# Minibinder edits against an ABM domain-containing protein

The target was an ABM domain-containing protein from Alphaproteobacteria.

Target sequence: MKTESIFRVDKFAVPAQSRDAFMARLQVTHKTLGAADGCVQNLVLEQVSGAGEFNVVTIVEWRDTAAYENARQAAQQRQKENGFDPQSYFRELGIKADLGNYTPMSEGFSSAL

Starting binder sequence: SNAAVDLWFTLYEKAGSLEELFDAVIENAGKFNDKTREIIVEYFQSQDPELAKKLEAVFESLS

Here is the predicted structure of the unmutated complex.
Amino acid sequence: MKTESIFRVDKFAVPAQSRDAFMARLQVTHKTLGAADGCVQNLVLEQVSGAGEFNVVTIVEWRDTAAYENARQAAQQRQKENGFDPQSYFRELGIKADLGNYTPMSEGFSSAL
Amino acid sequence: SNAAVDLWFTLYEKAGSLEELFDAVIENAGKFNDKTREIIVEYFQSQDPELAKKLEAVFESLS
Repeated sequence: MKTESIFRVDKFAVPAQSRDAFMARLQVTHKTLGAADGCVQNLVLEQVSGAGEFNVVTIVEWRDTAAYENARQAAQQRQKENGFDPQSYFRELGIKADLGNYTPMSEGFSSAL
Repeated sequence: SNAAVDLWFTLYEKAGSLEELFDAVIENAGKFNDKTREIIVEYFQSQDPELAKKLEAVFESLS
């Protein structure tokens, strides 16, 4: 039975005036996620061309559903304890966010099939 | 276990200043693993290299 990775893909439209503050926090939090057990890879991508509205994309691959759920629950618990609301943070900085979780669909899209 | 990573997230998110964050990290210094220690030191290196040097010394004393 194949273990399925969970890809957390966050897309941000970051205004120029908010970029330094957003990227400074993102460097800390994203590097920290790279040290979490179950994190297979993590990427911070900057838009270099194209008509898309999102200029920063972050990708975290979790080894399996359990690793993802453990990280998600820990983050939710910390946010509650600290009084941190991600939506308020994005609104304060003028950031539009599109947050999602994905699983590979390699069967049927792979050249090996 | 992700206890060290979760602790660093909590301290980083709670601190109201770099000094508060530094003091909290020192108070919890024995609870971080090598990976998380490297992340914390790198952060302080970017913010205040003298604090980063003090922090490295504390972590080394626990090794």

All structures and binding effects described here were computed, not measured.

## 1. D6W

With D6W, predicted affinity was far lower than for the start, which remained the running best. D6, in binder helix 1, had formed a salt bridge with target R78. Tryptophan removed that charge and added bulk, but the mutant could not be placed reliably on the target, so the cause stayed uncertain.

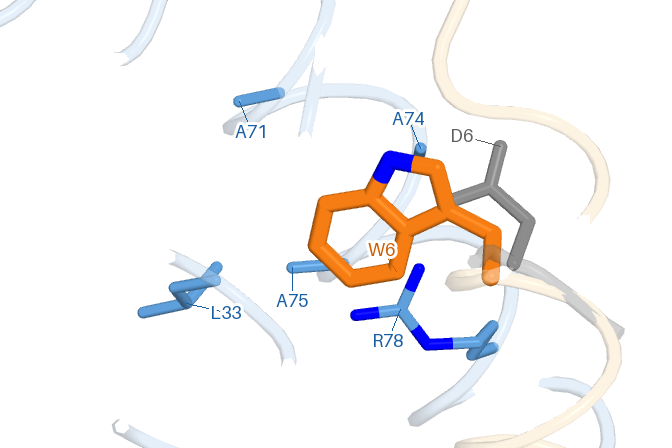
D6W overlaid on the earlier pose, with the old side chain gray, the new one orange and target L33, A71, A74 and R78 blue. Throughout, dashed lines are the polar contacts of just the one model drawn; the discussion ignores those that don't recur across predictions.

## 2. T36I

T36I was expected to be a much stronger binder and became the running best. In binder helix 3, threonine had made no lasting target contact. Isoleucine grazed target T32 and A35, and binder I39 gained packing against target K31. Such light contact suggested a partly indirect benefit, perhaps from a nonpolar side chain settling helix 3.

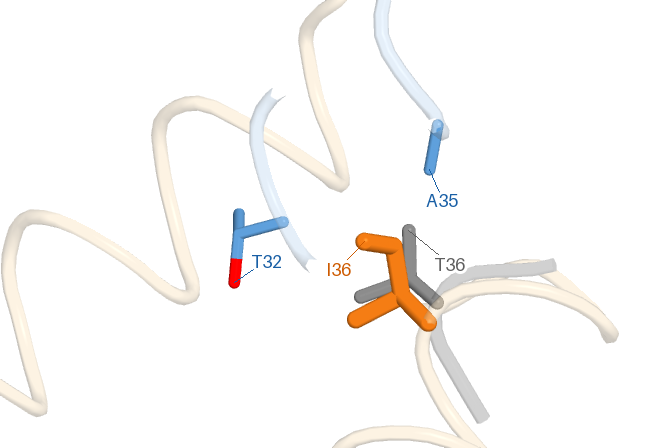
T36I beside target T32 and A35.

## 3. D6W

Added on top of T36I, D6W raised predicted affinity and was carried forward. In place of the salt bridge to target R78, the indole lay against target L33, A36, A71 and A74 and hydrogen-bonded to N70. Binder N2, V5 and T10 gained contacts with target N70, T32 and R78, respectively, while binder W8 lost target V28 and binder Y12 lost target R25.

Covering a nonpolar patch probably outweighed the lost charge pair. Only T36I separated this mutant from the first, so the benefit of tryptophan depended on that edit.

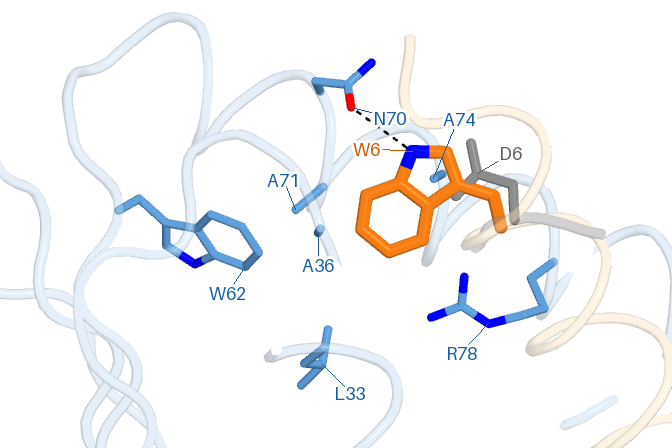
D6W among target L33, A36, N70, A71, A74 and R78.

## 4. E13R

Predicted affinity fell sharply with E13R, and the running best stayed T36I+D6W. E13, in binder helix 1, had paired with target R25 and R78. No dependable binding arrangement emerged for the mutant, plausibly because a positive charge there would repel both arginines.

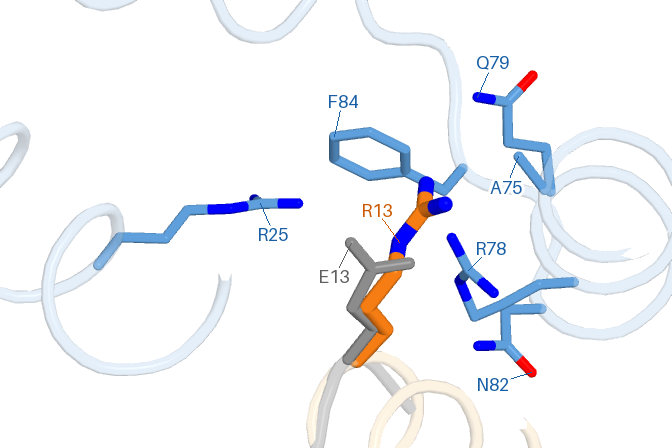
E13R overlaid on the earlier pose near target R25, R78 and N82.

## 5. K14L

The K14L mutant was expected to be a far weaker binder and was dropped. K14, in binder helix 1, had rested against target N82. Leucine may have suited this polar neighbor poorly, although the modelled complex was too uncertain to show it.

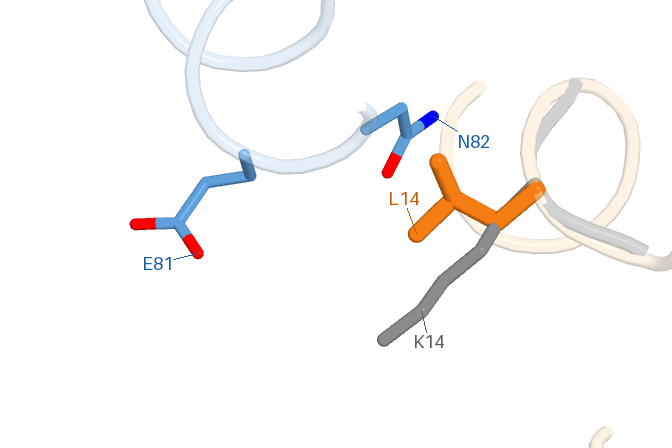
K14L overlaid on the earlier pose beside target E81 and N82.

## 6. T10Q

T10Q left predicted affinity essentially unchanged and was not kept. At this helix 1 position, glutamine preserved the packing against target R78 and the backbone hydrogen bond to target N82, and added a hydrogen bond to target E81. The new bond may only have repaid the cost of displacing water and ordering a longer side chain.

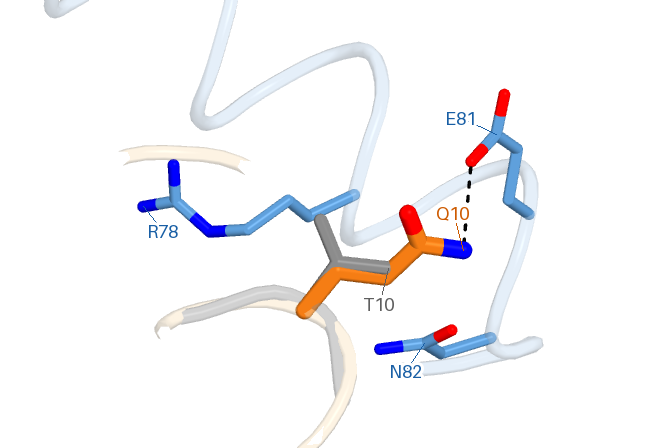
T10Q with target R78, E81 and N82.

## 7. F9Y

For F9Y, predicted affinity was much lower, so the running best stood. F9, in binder helix 1, had nestled among target T29, T32, L33 and R78. The mutant had no convincing placement. Tyrosine adds only a hydroxyl, which suggested that the site lacked either room or a hydrogen-bond partner for it.

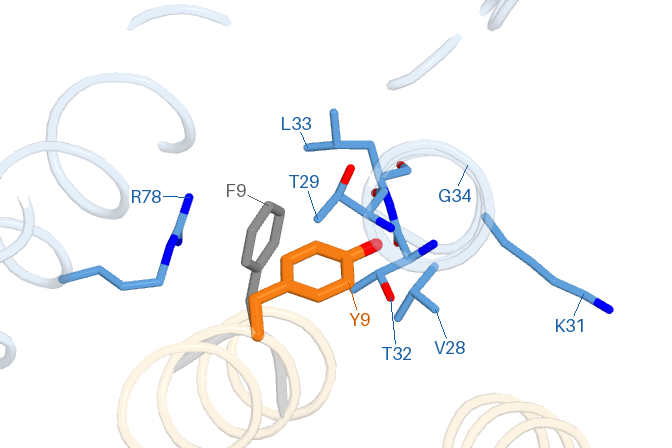
F9Y overlaid on the earlier pose among target T29, T32, L33 and R78.

## 8. K14T

K14T was expected to be a weaker binder and was set aside. Threonine still touched target N82, but binder T10 lost its backbone hydrogen bond to that residue, and binder E13 lost its salt bridge to target R25. Taken with K14L, this suggested that lysine's reach or charge helped seat this end of helix 1.

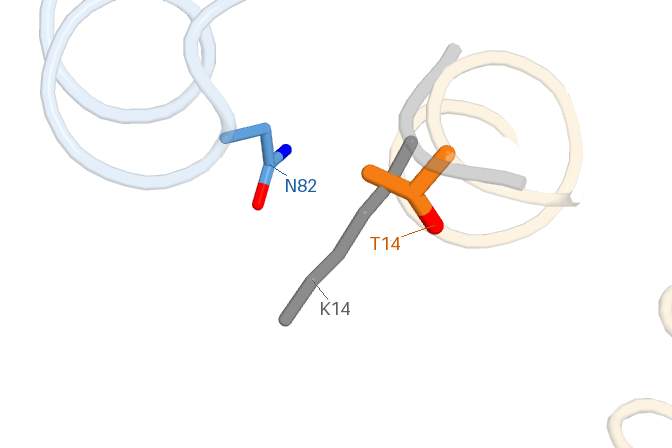
K14T next to target N82.

## 9. N2D

N2D lowered predicted affinity greatly and was discarded. In the binder's N-terminal loop, N2 had lain against target A36 and D37, hydrogen-bonding to the D37 backbone and to target N70. The mutant's position on the target was unresolved. Aspartate's side chain cannot donate hydrogen bonds as the amide does, and target D37 may also have repelled it.

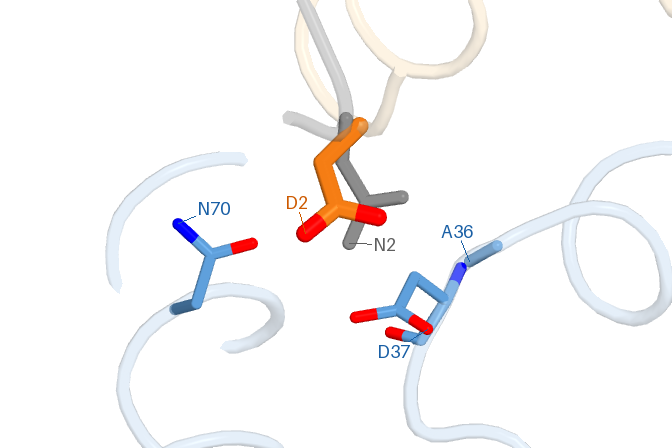
N2D overlaid on the earlier pose near target A36, D37 and N70.

## 10. W6N

A far weaker binder was predicted for W6N, so W6 stayed. Asparagine hydrogen-bonded to target R78 but gave up the indole's contacts with target L33, A36, N70, A71 and A74. The binder shifted, and its N2, V5 and T10 lost the contacts gained with D6W. A small polar group apparently could not fill the patch.

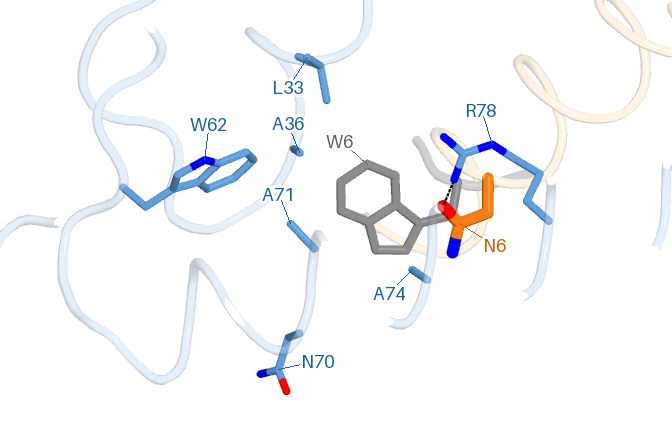
W6N among target L33, A36, N70, A71, A74 and R78.

## 11. E42Q

E42Q gave much lower predicted affinity and was not retained. E42, in binder helix 3, had formed a salt bridge with target K31, and no trustworthy complex was obtained without it. Glutamine is similar in size but neutral, which pointed to charge as the important feature.

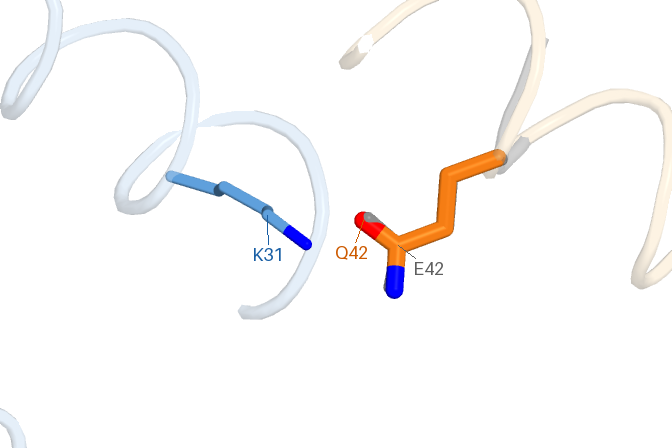
E42Q overlaid on the earlier pose beside target K31.

## 12. W6H

W6H was expected to bind far more weakly than the running best and was dropped. Histidine touched target A74 and hydrogen-bonded to R78, but no longer engaged target L33, A36, N70 or A71. Binder N2 and T10 lost hydrogen bonds, and binder V5 came away from target T32. An aromatic ring alone seemed insufficient without tryptophan's broad nonpolar face.

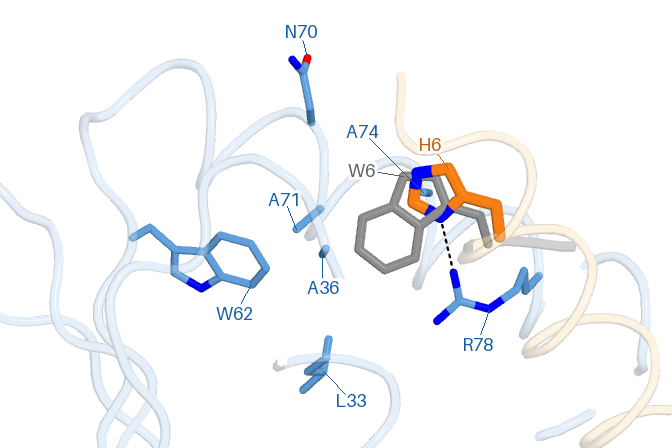
W6H with target L33, A36, N70, A71, A74 and R78.

## 13. Y12Q

Predicted affinity dropped steeply with Y12Q, and tyrosine was retained. From binder helix 1, its ring had covered target V28 and T29, whereas glutamine only brushed V28 and T32. Binder W6 traded packing on target L33 for N70, and binder N2 and V5 lost contacts with target N70 and T32, respectively. The ring probably helped position the whole helix.

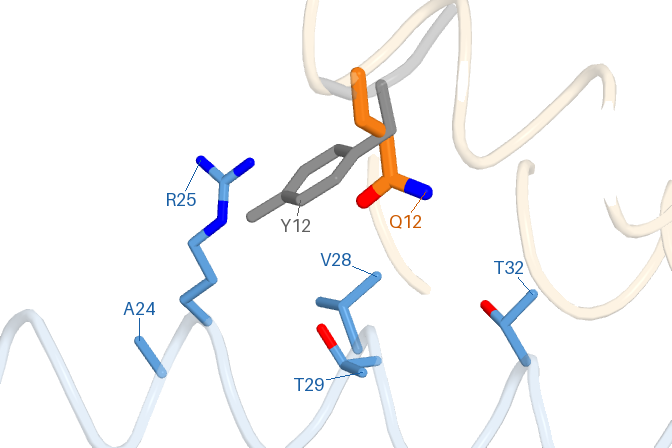
Y12Q near target R25, V28, T29 and T32.

## 14. I39G

The I39G mutant was expected to be a much weaker binder and went no further. I39, in binder helix 3, had leaned on target K31, while glycine made no persistent contact. Both the missing side chain and glycine's tendency to loosen helices could have contributed.

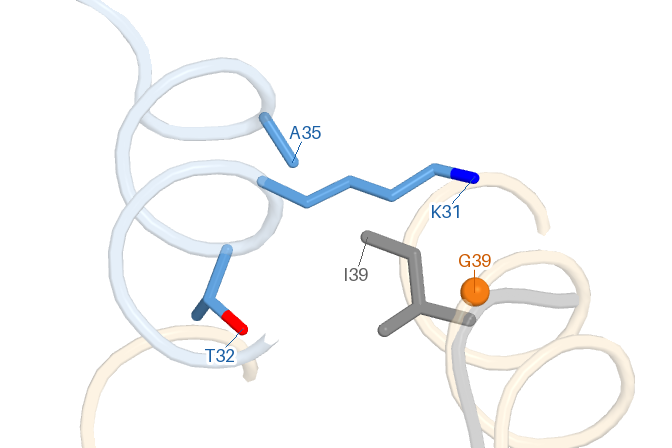
I39G facing target K31, T32 and A35.

## 15. K35E

With K35E, predicted affinity was far lower, leaving the running best unchanged. K35, in binder helix 3, had only skimmed target A35, yet the mutant found no well-defined position. That slight contact did not explain so large an effect.

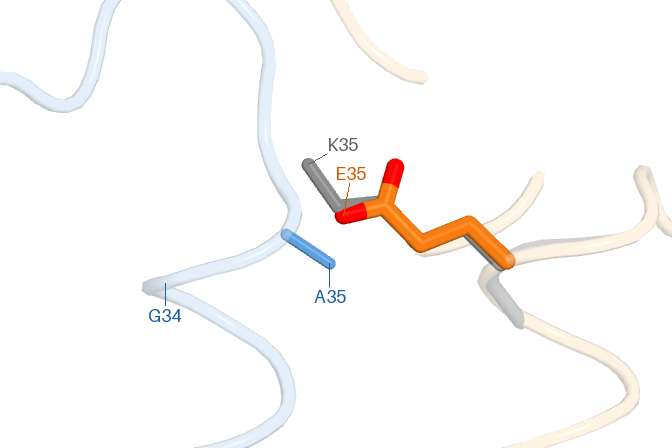
K35E overlaid on the earlier pose by target G34 and A35.

## 16. F9L

F9L was expected to be a stronger binder and became the running best. Leucine kept the contacts with target T29, T32 and R78 but not L33. Binder W6 gained packing on target N70 and lost it on A36. Binder N2 lost its hydrogen bond to target N70, and binder V5 parted from target A35. These changes did not clearly explain the gain, but together with F9Y they suggested a tight site that suited a smaller nonpolar side chain.

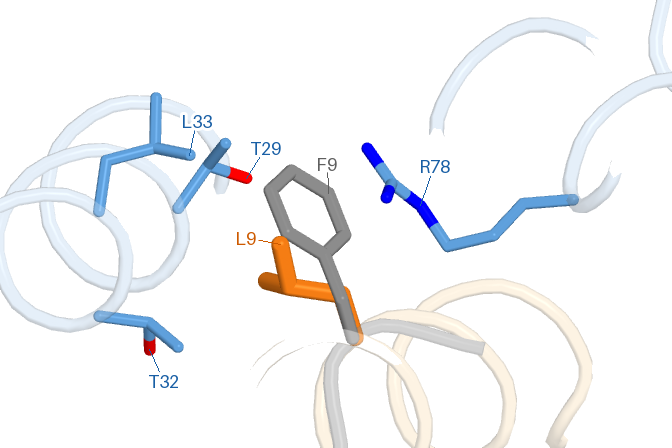
F9L among target T29, T32, L33 and R78.

## Final design and target preferences

The best design overall was D6W+F9L+T36I, with a confidently modelled interface and far higher predicted affinity than the start.

Final binder sequence: SNAAVWLWLTLYEKAGSLEELFDAVIENAGKFNDKIREIIVEYFQSQDPELAKKLEAVFESLS

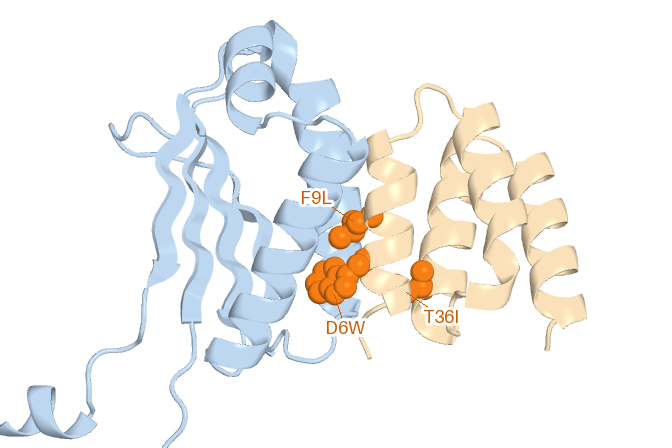
The final complex, with the target pale blue, the binder pale orange and the side chains changed by D6W+F9L+T36I as orange spheres.

The predictions favored a largely nonpolar face on binder helix 1: tryptophan at position 6 over target L33, A71 and A74, leucine at 9 against target T29, T32 and R78, and tyrosine at 12 on target V28. On helix 3 they favored isoleucine at 39 against target K31, and at 36, where it made little direct contact but allowed W6 to help.

Around that face, they favored acidic side chains at binder positions 13 and 42, opposite target R78 and K31. They also preferred asparagine at 2 for the target D37 backbone, and lysines at 14 and 35 beside target N82 and A35.

They disfavored shrinking binder W6, Y12 or I39, placing tyrosine at 9 or aspartate at 2, and removing or reversing those charges. An extra hydrogen bond from binder position 10 brought no predicted gain.